# Mutating a nanobody against a Eubacteriales AMP-binding enzyme C-terminal domain-containing protein

Target sequence, possibly one domain of the protein: MSIDSTEIHSEVRELEEIISLIQGVSDVVVISVHQSSGDSLLRAFVETEENNGLNAQSIINYCLRKSTRKCAPVSVTFGKIPRTPSGKVARQVLLEQFAVS

Starting nanobody (VHH): QVQLVESGGGLVQAGGTLKLSCAASGSLSSIDAMAWYRQAPGKQRELVASIRRDGTTDYADSVKGRFTISKDNAENTLYLRMNSLKPEDTAVYYCKAYTWLSGSSRTYWGQGTQVTVSS

Modelled complex:
């Protein structure tokens, strides 16, 4: 394993914190996603306000500048984030809705 | 669950001071980041000031030196002290929180408080 699981949780938490503070972002979730190749990648799913002008690359670049470990998600996908009534992210719905595997 | 309620808005003359409060119904110690946003009529909501879990603050250029964000965990309250107010600061001010609890994250918004600065 090339990445400590403790480091992955810390990176996810920090990236969500950073992205949540970007102008035009209303909600965010970052997940570690296994690809068919066996690698794990950090992917961001971002809910935005209308007509905000945000794009994936600007969010990625911002993460690289602001994060402690100079990390960023490999992708940013825009859309509404599915959450349960308790507010938890419905991870399986998110993965299916955005066709991430 | 966290609910955020803003207060302290009102009408003030240019050059004046206001202190906005954002009261949280839950513990602020579980909140990772908080921010103040504002929205003037016909404009997009903009970030005014933010405070991260480690205490790092950031400000929009238009308010630097005039506004101060702070957090009081004993009172479960986020503050925005606004000095040297200008008519351009007129807007609805919103509190936003990002929480991380038990491996699950959520974003919360307050309902907003009106600030009106007269010339």
């Amino acid at each position: 394993m090339s990445i400590d699981s403790t480091e992955i949780h810390s990176e996810v938490r920090e990236l969500e914190e950073i992205i949540s503070l970007i102008q035009g972002v209303s909600d965010v979730v970052v997940i570690s996603v296994h690809q068919s190749s066996g690698d794990s990648l950090l992917r961001a799913f971002v809910e935005t306000e209308e007509n905000n002008g945000l794009n994936a690359q600007s969010i990625i670049n911002y993460c690289l500048r602001k994060s402690t470990r100079k990390c960023a998600p490999v992708s940013v996908t825009f859309g509404k984030i599915p959450r349960t009534p308790s507010g938890k992210v419905a991870r399986q719905v998110l993965l299916e809705q955005f066709a991430v595997s | 669950q966290v609910q955020l309620v803003e207060s302290g808005g009102g009408l003030v003359q240019a050059g004046g001071t206001l202190k906005l409060s954002c009261a949280a119904s839950g513990s602020l110690s579980s909140i990772d980041a908080m921010a103040w946003y504002r929205q003037a009529p016909g404009k997009q909501r903009e970030l005014v000031a933010s405070i991260r879990r480690d205490g790092t603050t950031d400000y929009a250029d238009s308010v630097k030196g005039r506004f101060t964000i702070s957090k009081d965990n004993a009172e479960n309250t986020l503050y925005l002290r606004m000095n040297s107010l200008k008519p351009e600061d007129t807007a609805v001010y919103y509190c936003k929180a990002y929480t991380w609890l038990s491996g699950s994250s959520r974003t919360y918004w307050g309902q907003g408080t009106q600030v009106t600065v007269s010339s």

The site centred on a target helix bearing R13, the acidic E14, E16 and E17, and I18, S20 and L21. It continued through the Q23 loop to the S26–V28 strand and a loop running from R83 to V89, with E49, N51 and K66 at its margins. Numbering is sequential along each chain and follows no antibody scheme. Every structure and binding outcome described here was computed, and none was measured.

In the starting model, the nanobody's CDR1 and CDR2 lay against the helix, with salt bridges from D32 to target R13 and from R52 to target E14 and E17. CDR3 reached from the helix to the strand and the R83 loop, while the framework met target Q23, E49 and N51. A script chose the mutations, and each variant was compared with its parent, the best design up to then.

## 1. W100E+T107H

The CDR3 pair W100E+T107H ranked worse than the starting design. W100 had rested against target V12, R13 and E16, and T107 had hydrogen-bonded to target D27. The variant could not be placed reliably, so its contacts were unknown. Glutamate plausibly cost a broad packing surface and brought negative charge near target E16, though the histidine may also have contributed.

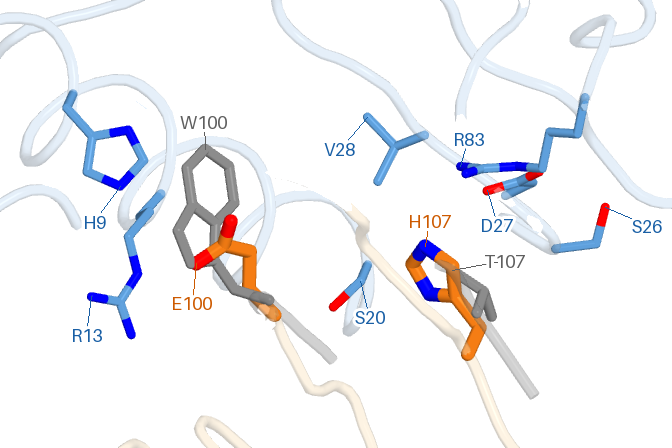
T107H and W100E near target R13, S26 and D27, with old side chains in gray, new ones in orange and target residues in blue. Only one of the repeated predictions is pictured each time, with dashes for its possible hydrogen bonds; the discussion ignores those that don't recur across predictions.

## 2. S50P+R53N+Y98L

S50P+R53N+Y98L underperformed in silico. In CDR2, S50 had touched target L21, and R53 had lain against target R13, despite their like charges, while its backbone bonded to target E17. In CDR3, Y98 had covered target E16, E17 and S20 and hydrogen-bonded to E16. No dependable pose emerged. Proline might have distorted the start of CDR2, but the three effects could not be separated.

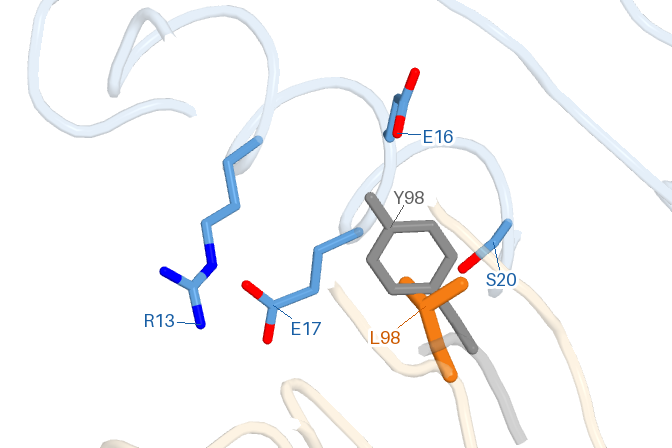
Y98L beside target E16, E17 and S20.

## 3. R106Q+T107L

Predicted affinity increased with R106Q+T107L. R106 had bonded to the backbone of target S86 and leaned on G87, whereas Q106 only grazed that loop. L107 exchanged the threonine's hydrogen bond to target D27 for packing against S26 and D27. Leucine may have covered the strand better, and glutamine removed a positive charge near target R83 and K88. Either could explain the gain, and this variant became the parent.

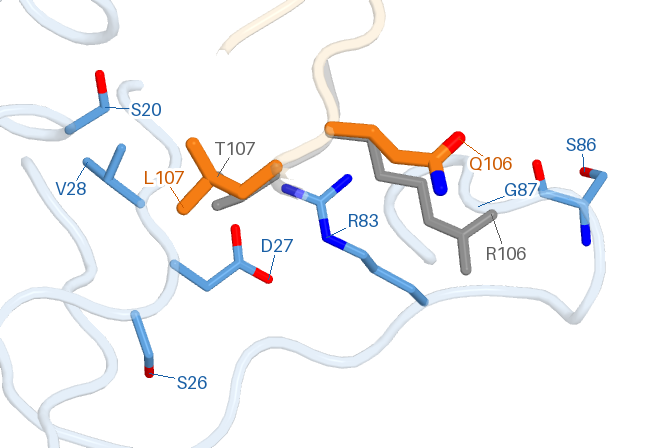
R106Q and T107L among target S26, D27, R83, S86 and G87.

## 4. Y98L+S105N

Y98L+S105N, both in CDR3, outperformed the parent in silico. L98 gave up the tyrosine's hydrogen bond and its contact with target S20 but still lay against E16 and E17. In the parent, S105 had bonded only through its backbone, to target R83. N105 hydrogen-bonded to target E16, R83 and the V28 backbone, as suits an amide that can both donate and accept. Framework Y37 also gained a bond to the target S20 backbone. The asparagine offered the clearer explanation, though it was not tested alone. Both mutations were kept.

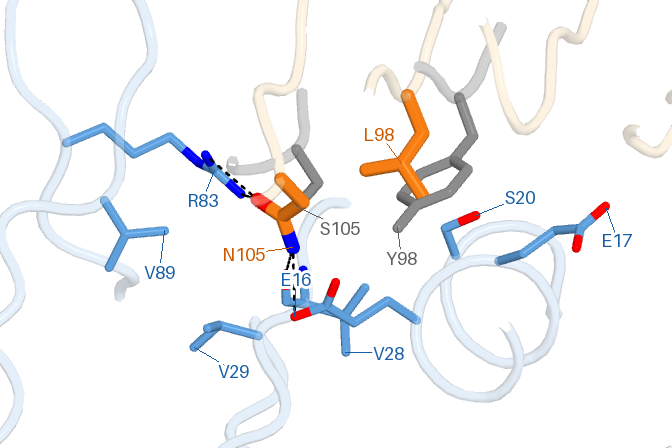
S105N and Y98L with target E16, E17, V28 and R83.

## 5. D32N+L98K

With D32N+L98K, predicted affinity decreased sharply. D32 in CDR1 had formed a salt bridge with target R13, and L98 had sat against target E16 and E17. The variant gave no trustworthy pose. Lysine might seem a natural partner for those glutamates, but a charge in a covered position must shed its water, and this one would also be close to the nanobody's K96. That was a possible cause, although the paired change left it unproven.

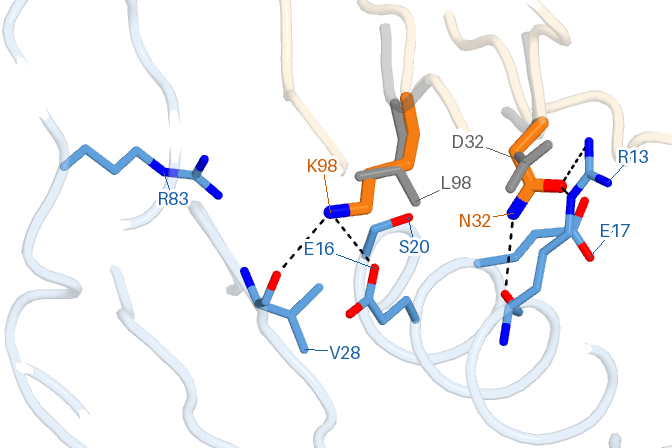
L98K and D32N near target R13, E16 and E17.

## 6. W100T+L107S

W100T+L107S ranked far worse. W100 had packed against target V12 and R13, whereas T100 merely brushed R13 and E16. S107 kept no lasting contact where leucine had met target D27. The nanobody shifted, and although L98 reached target S20, S30 lost its hydrogen bond to target R13 and Y37 its bond to the S20 backbone. Shrinking two hydrophobic side chains probably left CDR3 poorly seated.

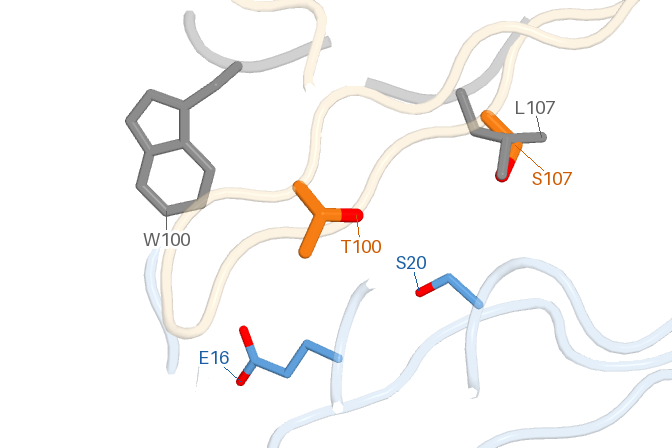
W100T and L107S near target E16 and S20, with the old binder laid onto the new pose.

## 7. W100D+N105Y

W100D+N105Y was predicted to destabilize the complex. D100 scarcely reached target R13, so the opposite charges did not replace the tryptophan's packing. Y105 lay against target R13 and E16 and held R83 through its backbone, but lost the asparagine's bonds to E16 and V28. S30 also lost its bond to target R13. An aromatic ring at 105 apparently could not make up for these losses.

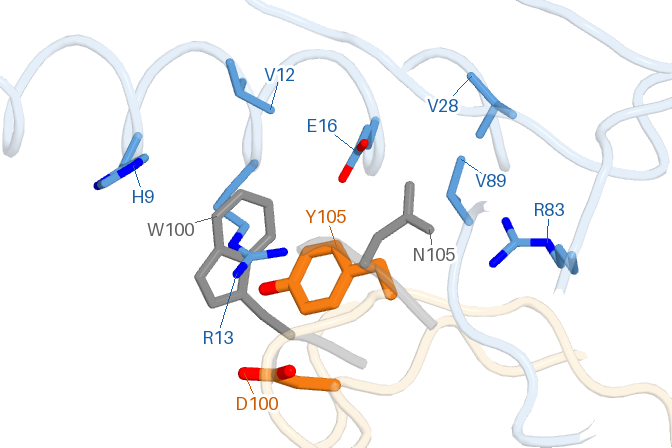
N105Y and W100D among target V12, R13, E16 and R83.

## 8. D32Q+S50W+R52H

The triple mutant D32Q+S50W+R52H underperformed badly in silico, and its placement was uncertain. In the parent, D32 had paired with target R13, S50 had touched target L21, and R52 had bridged target E14 and E17 while lying against I18. Histidine, shorter and mostly neutral, was unlikely to reproduce the arginine's salt bridges, and tryptophan may have been too large beside L21.

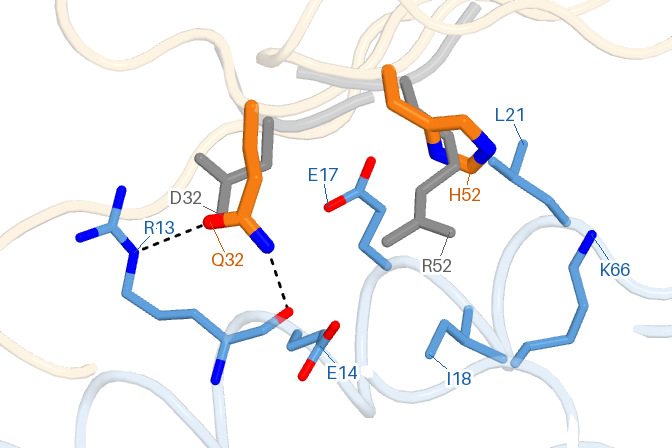
R52H and D32Q with target R13, E14, E17 and I18.

## 9. L98F+L107S

Predicted affinity decreased for L98F+L107S. F98 retained the contacts with target E16 and E17 and added S20, but S107 lost the leucine's hold on target D27. W100 gained a hydrogen bond to target E16 while leaving V12. As in variant 6, serine left the strand uncovered, which may have outweighed any benefit from the larger ring at 98.

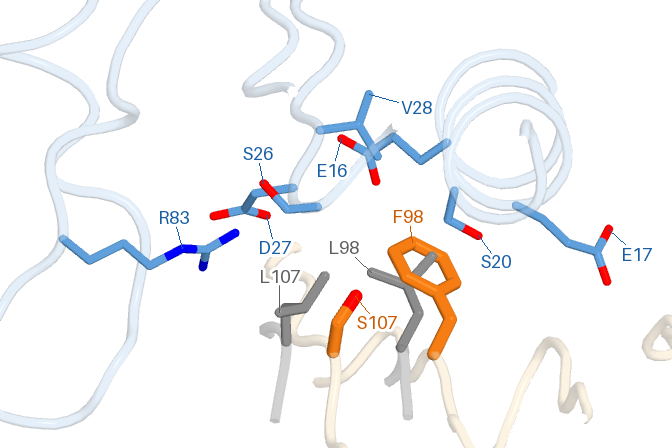
L98F and L107S beside target E16, E17, S20 and D27.

## 10. N105Y+Y108W

N105Y+Y108W ranked below the parent. Y105 lay along target R13 and E16 and bonded to the R13 backbone, but again lacked the asparagine's bonds to E16 and V28. Y108, also in CDR3, had hydrogen-bonded to the target S86 backbone, which W108 only skimmed. Y37 and W100 lost contacts too. Extra aromatic bulk seemed a poor trade for well-placed polar groups.

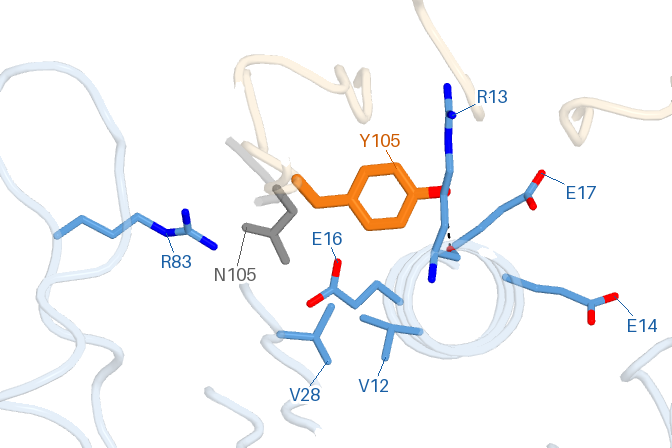
N105Y among target R13, E16, V28 and R83.

## 11. D32R+W100D+L107D

D32R+W100D+L107D was predicted to destabilize the complex severely, and no credible binding mode was found. The parent's D32 and W100 had both contacted target R13, and L107 had contacted target D27. On that geometry, arginine at 32 would face R13 and aspartate at 107 would face D27. Like-charge repulsion, together with lost hydrophobic surface, was a reasonable explanation.

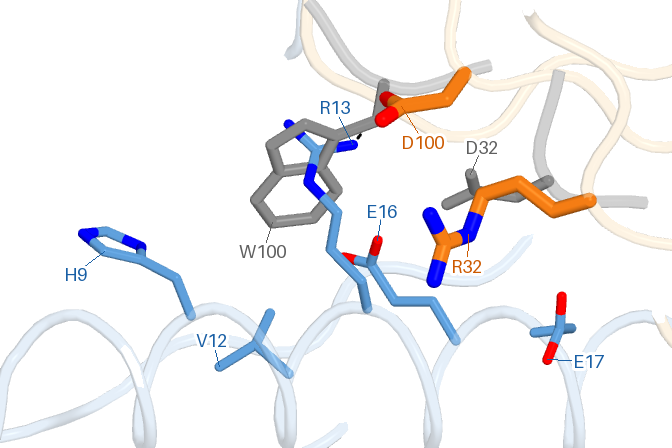
W100D and D32R near target V12, R13, E16 and E17.

## 12. D32W+A35L

The CDR1 pair D32W+A35L ranked much worse. W32 left target R13 and lay across E17, S20 and L21, while residue 35 made only marginal contact with L21 before and after. R52, K96 and W100 gained contacts, but A33 lost target L21, and S30 and Y37 lost their hydrogen bonds. The larger side chains may have crowded the helix, though the contacts did not explain the size of the drop.

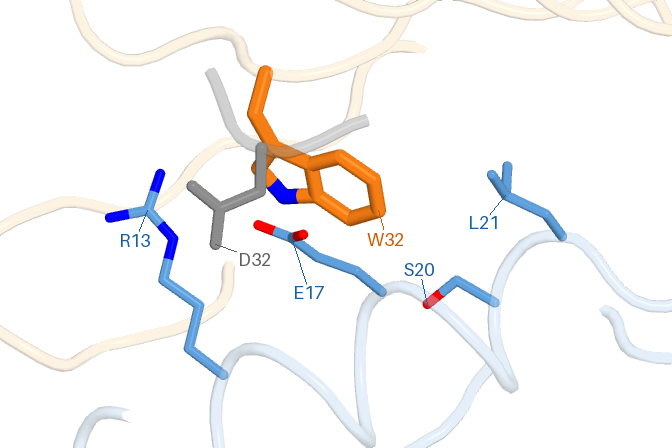
D32W with target R13, E17, S20 and L21.

## 13. W100S+L107S

W100S+L107S caused a large decrease in predicted affinity. The parent's W100 had covered target V12 and R13, and its L107 had covered target D27. With serine at both positions, the model settled on no reliable arrangement. This echoed variant 6 and again suggested that small polar residues could not stand in for this hydrophobic pair.

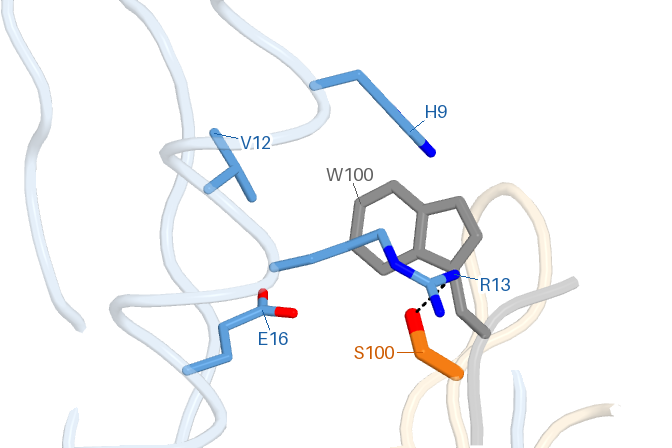
W100S near target V12, R13 and E16.

## 14. S30G+R53K

S30G+R53K ranked about level with the parent, which was retained. In CDR1, G30 lost the serine's hydrogen bond to target R13. K53 no longer packed against R13, but kept its positive charge nearby and its backbone bond to target E17. Y37, Q44 and L107 picked up contacts elsewhere. The S30 bond and the R53 packing thus appeared dispensable, or at least easily offset.

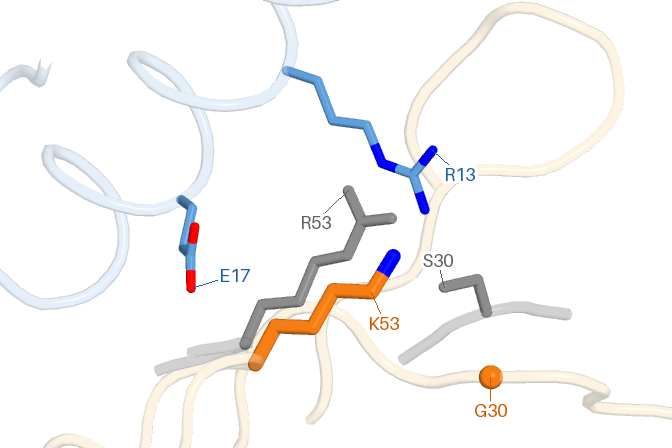
R53K and S30G beside target R13 and E17.

## 15. W100I+N105F

W100I+N105F fell far behind the parent in silico, with no well-defined pose. Isoleucine kept position 100 hydrophobic but offered less surface than the indole that had met target V12 and R13. Phenylalanine could make none of the side-chain hydrogen bonds available to N105 among target E16, V28 and R83. Hydrophobicity alone seemed insufficient for this part of CDR3.

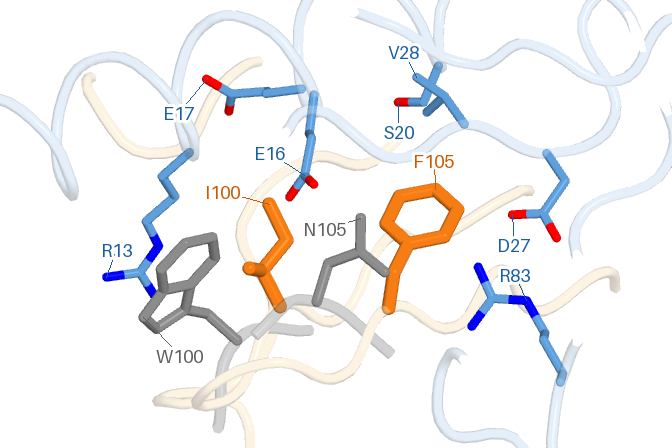
N105F and W100I among target R13, E16, V28 and R83.

## 16. A33D+R53T

A33D+R53T was predicted to be strongly destabilizing. A33 in CDR1 had nestled against target L21, and R53 had contacted target R13 and E17. The variant's position was too uncertain to read contacts from. Aspartate at 33 would press a charge against a leucine and close to target E17, a likely penalty, while threonine at 53 may have added to it.

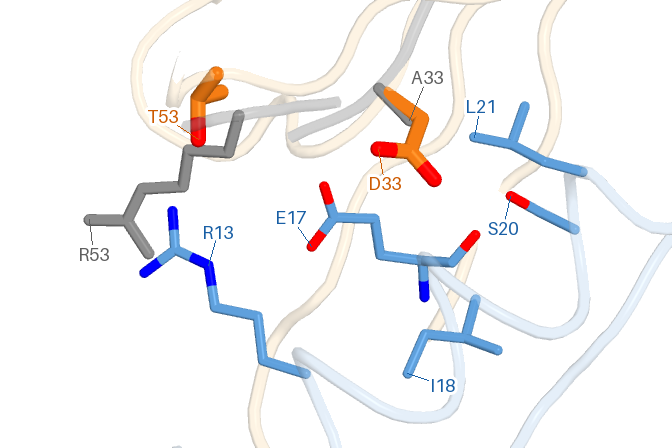
A33D and R53T near target R13, E17 and L21, with the variant laid onto the earlier design's pose.

## 17. S30Y+D32N+T99I

S30Y+D32N+T99I ranked better and became the parent. Y30 lost the serine's bond to target R13, and N32 gave up the R13 salt bridge to lie against target E17. Residue 99 in CDR3 had no persistent target contact before or after. Elsewhere, L98 reached target S20, S104 bonded to the target G87 backbone, and Y37 moved its backbone partner from S20 to L21.

Neutralizing residue 32 may have eased its approach to the acidic helix, and Y30 or I99 may have shaped the loops, but the contacts did not single out a cause. The salt bridge was evidently not essential, which pointed to L98K as the likelier problem in variant 5.

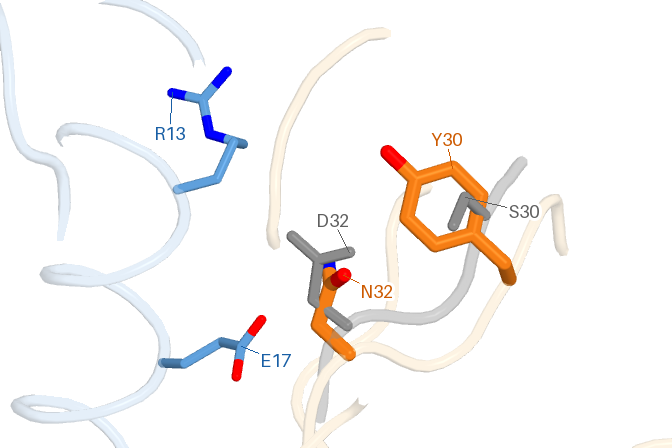
D32N and S30Y beside target R13 and E17.

## 18. R53S+N105S

R53S+N105S underperformed the new parent in silico. R53 had by now only glanced target E17, and S53 hydrogen-bonded to it through both side chain and backbone. S105 matched the asparagine's remaining bonds, to target E16 and R83. The direct contacts therefore did not explain the decline. It may have arisen nearby, since R52 lost its salt bridge to target E17 and Q106 its bond to the target G87 backbone.

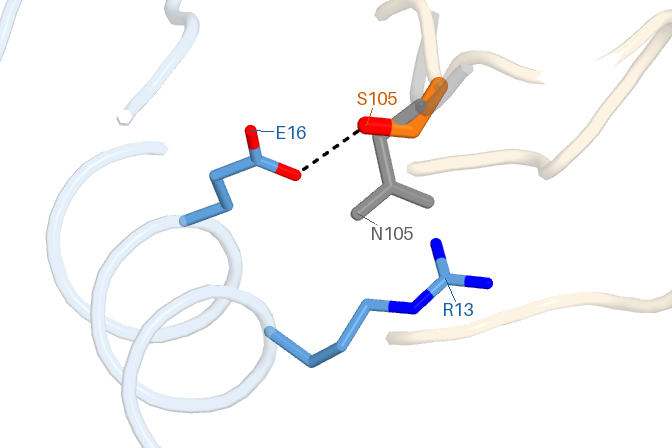
N105S near target R13 and E16.

## 19. S102R+N105S

Predicted affinity dropped steeply with S102R+N105S. Residue 102 in CDR3 made only slight contact with target K88 as either serine or arginine, but arginine brought a like charge toward it. S105 kept the backbone bond to target R83 and lost the bond to E16. S104 and Q106 both lost their bonds to target G87, gaining packing against K88 and R83 respectively. Both N105S variants thus loosened the hold on G87, suggesting that asparagine helped position this stretch of CDR3.

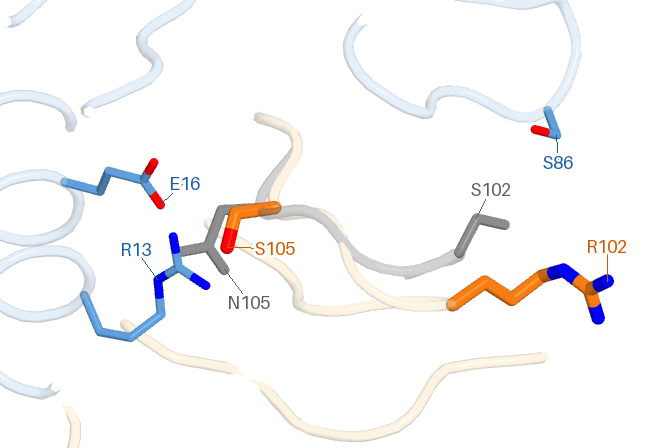
N105S and S102R with target R13, E16 and S86.

## The best design and what the target favors

The best design was variant 17, carrying S30Y+D32N+Y98L+T99I+S105N+R106Q+T107L. It ranked far better than the start, although its predicted interface was only moderately confident.

Final sequence: QVQLVESGGGLVQAGGTLKLSCAASGSLSYINAMAWYRQAPGKQRELVASIRRDGTTDYADSVKGRFTISKDNAENTLYLRMNSLKPEDTAVYYCKALIWLSGSNQLYWGQGTQVTVSS

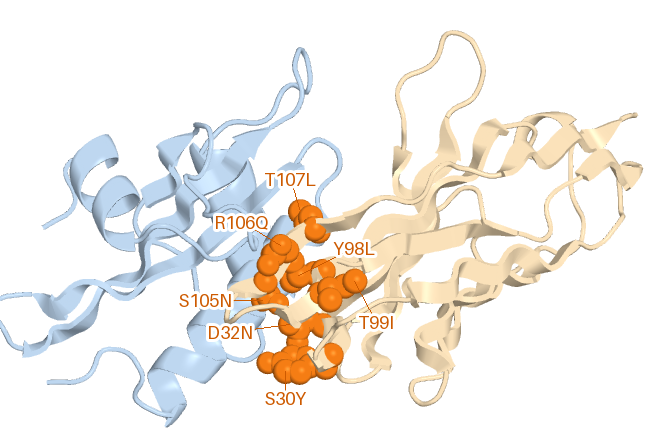
The whole final complex, with the target in pale blue, the binder in pale orange and the side chains that differ from the start as orange spheres.

Since mutations always came in groups, preferences at single positions remained inferences. Along the target helix, the predictions favored close, uncharged packing with a well-placed arginine. Nanobody R52 paired with target E14 and E17, the small A33 and S50 met target L21, and N32 and L98 lay against target E17. W100 covered target R13, and every variant that replaced it ranked worse.

Beyond the helix, the models favored leucine at 107 against target S20, S26 and D27, and polar residues at 104–106. N105 linked target E16 to R83, while S104 and Q106 bonded to the target backbone at G87. Nanobody K96 and Y37 bound backbone atoms between target S20 and V25, and R45 and D58 formed salt bridges with target E49 and K66, though none of these four was varied.

The predictions argued against charges at 33 or 98, large side chains at 32 or 50, smaller residues at 100, aromatics at 105, and serine or aspartate at 107. Overall, they favored a binder that kept its hydrophobic cover over the helix and strand and offered neutral hydrogen-bonding groups to the R83 loop.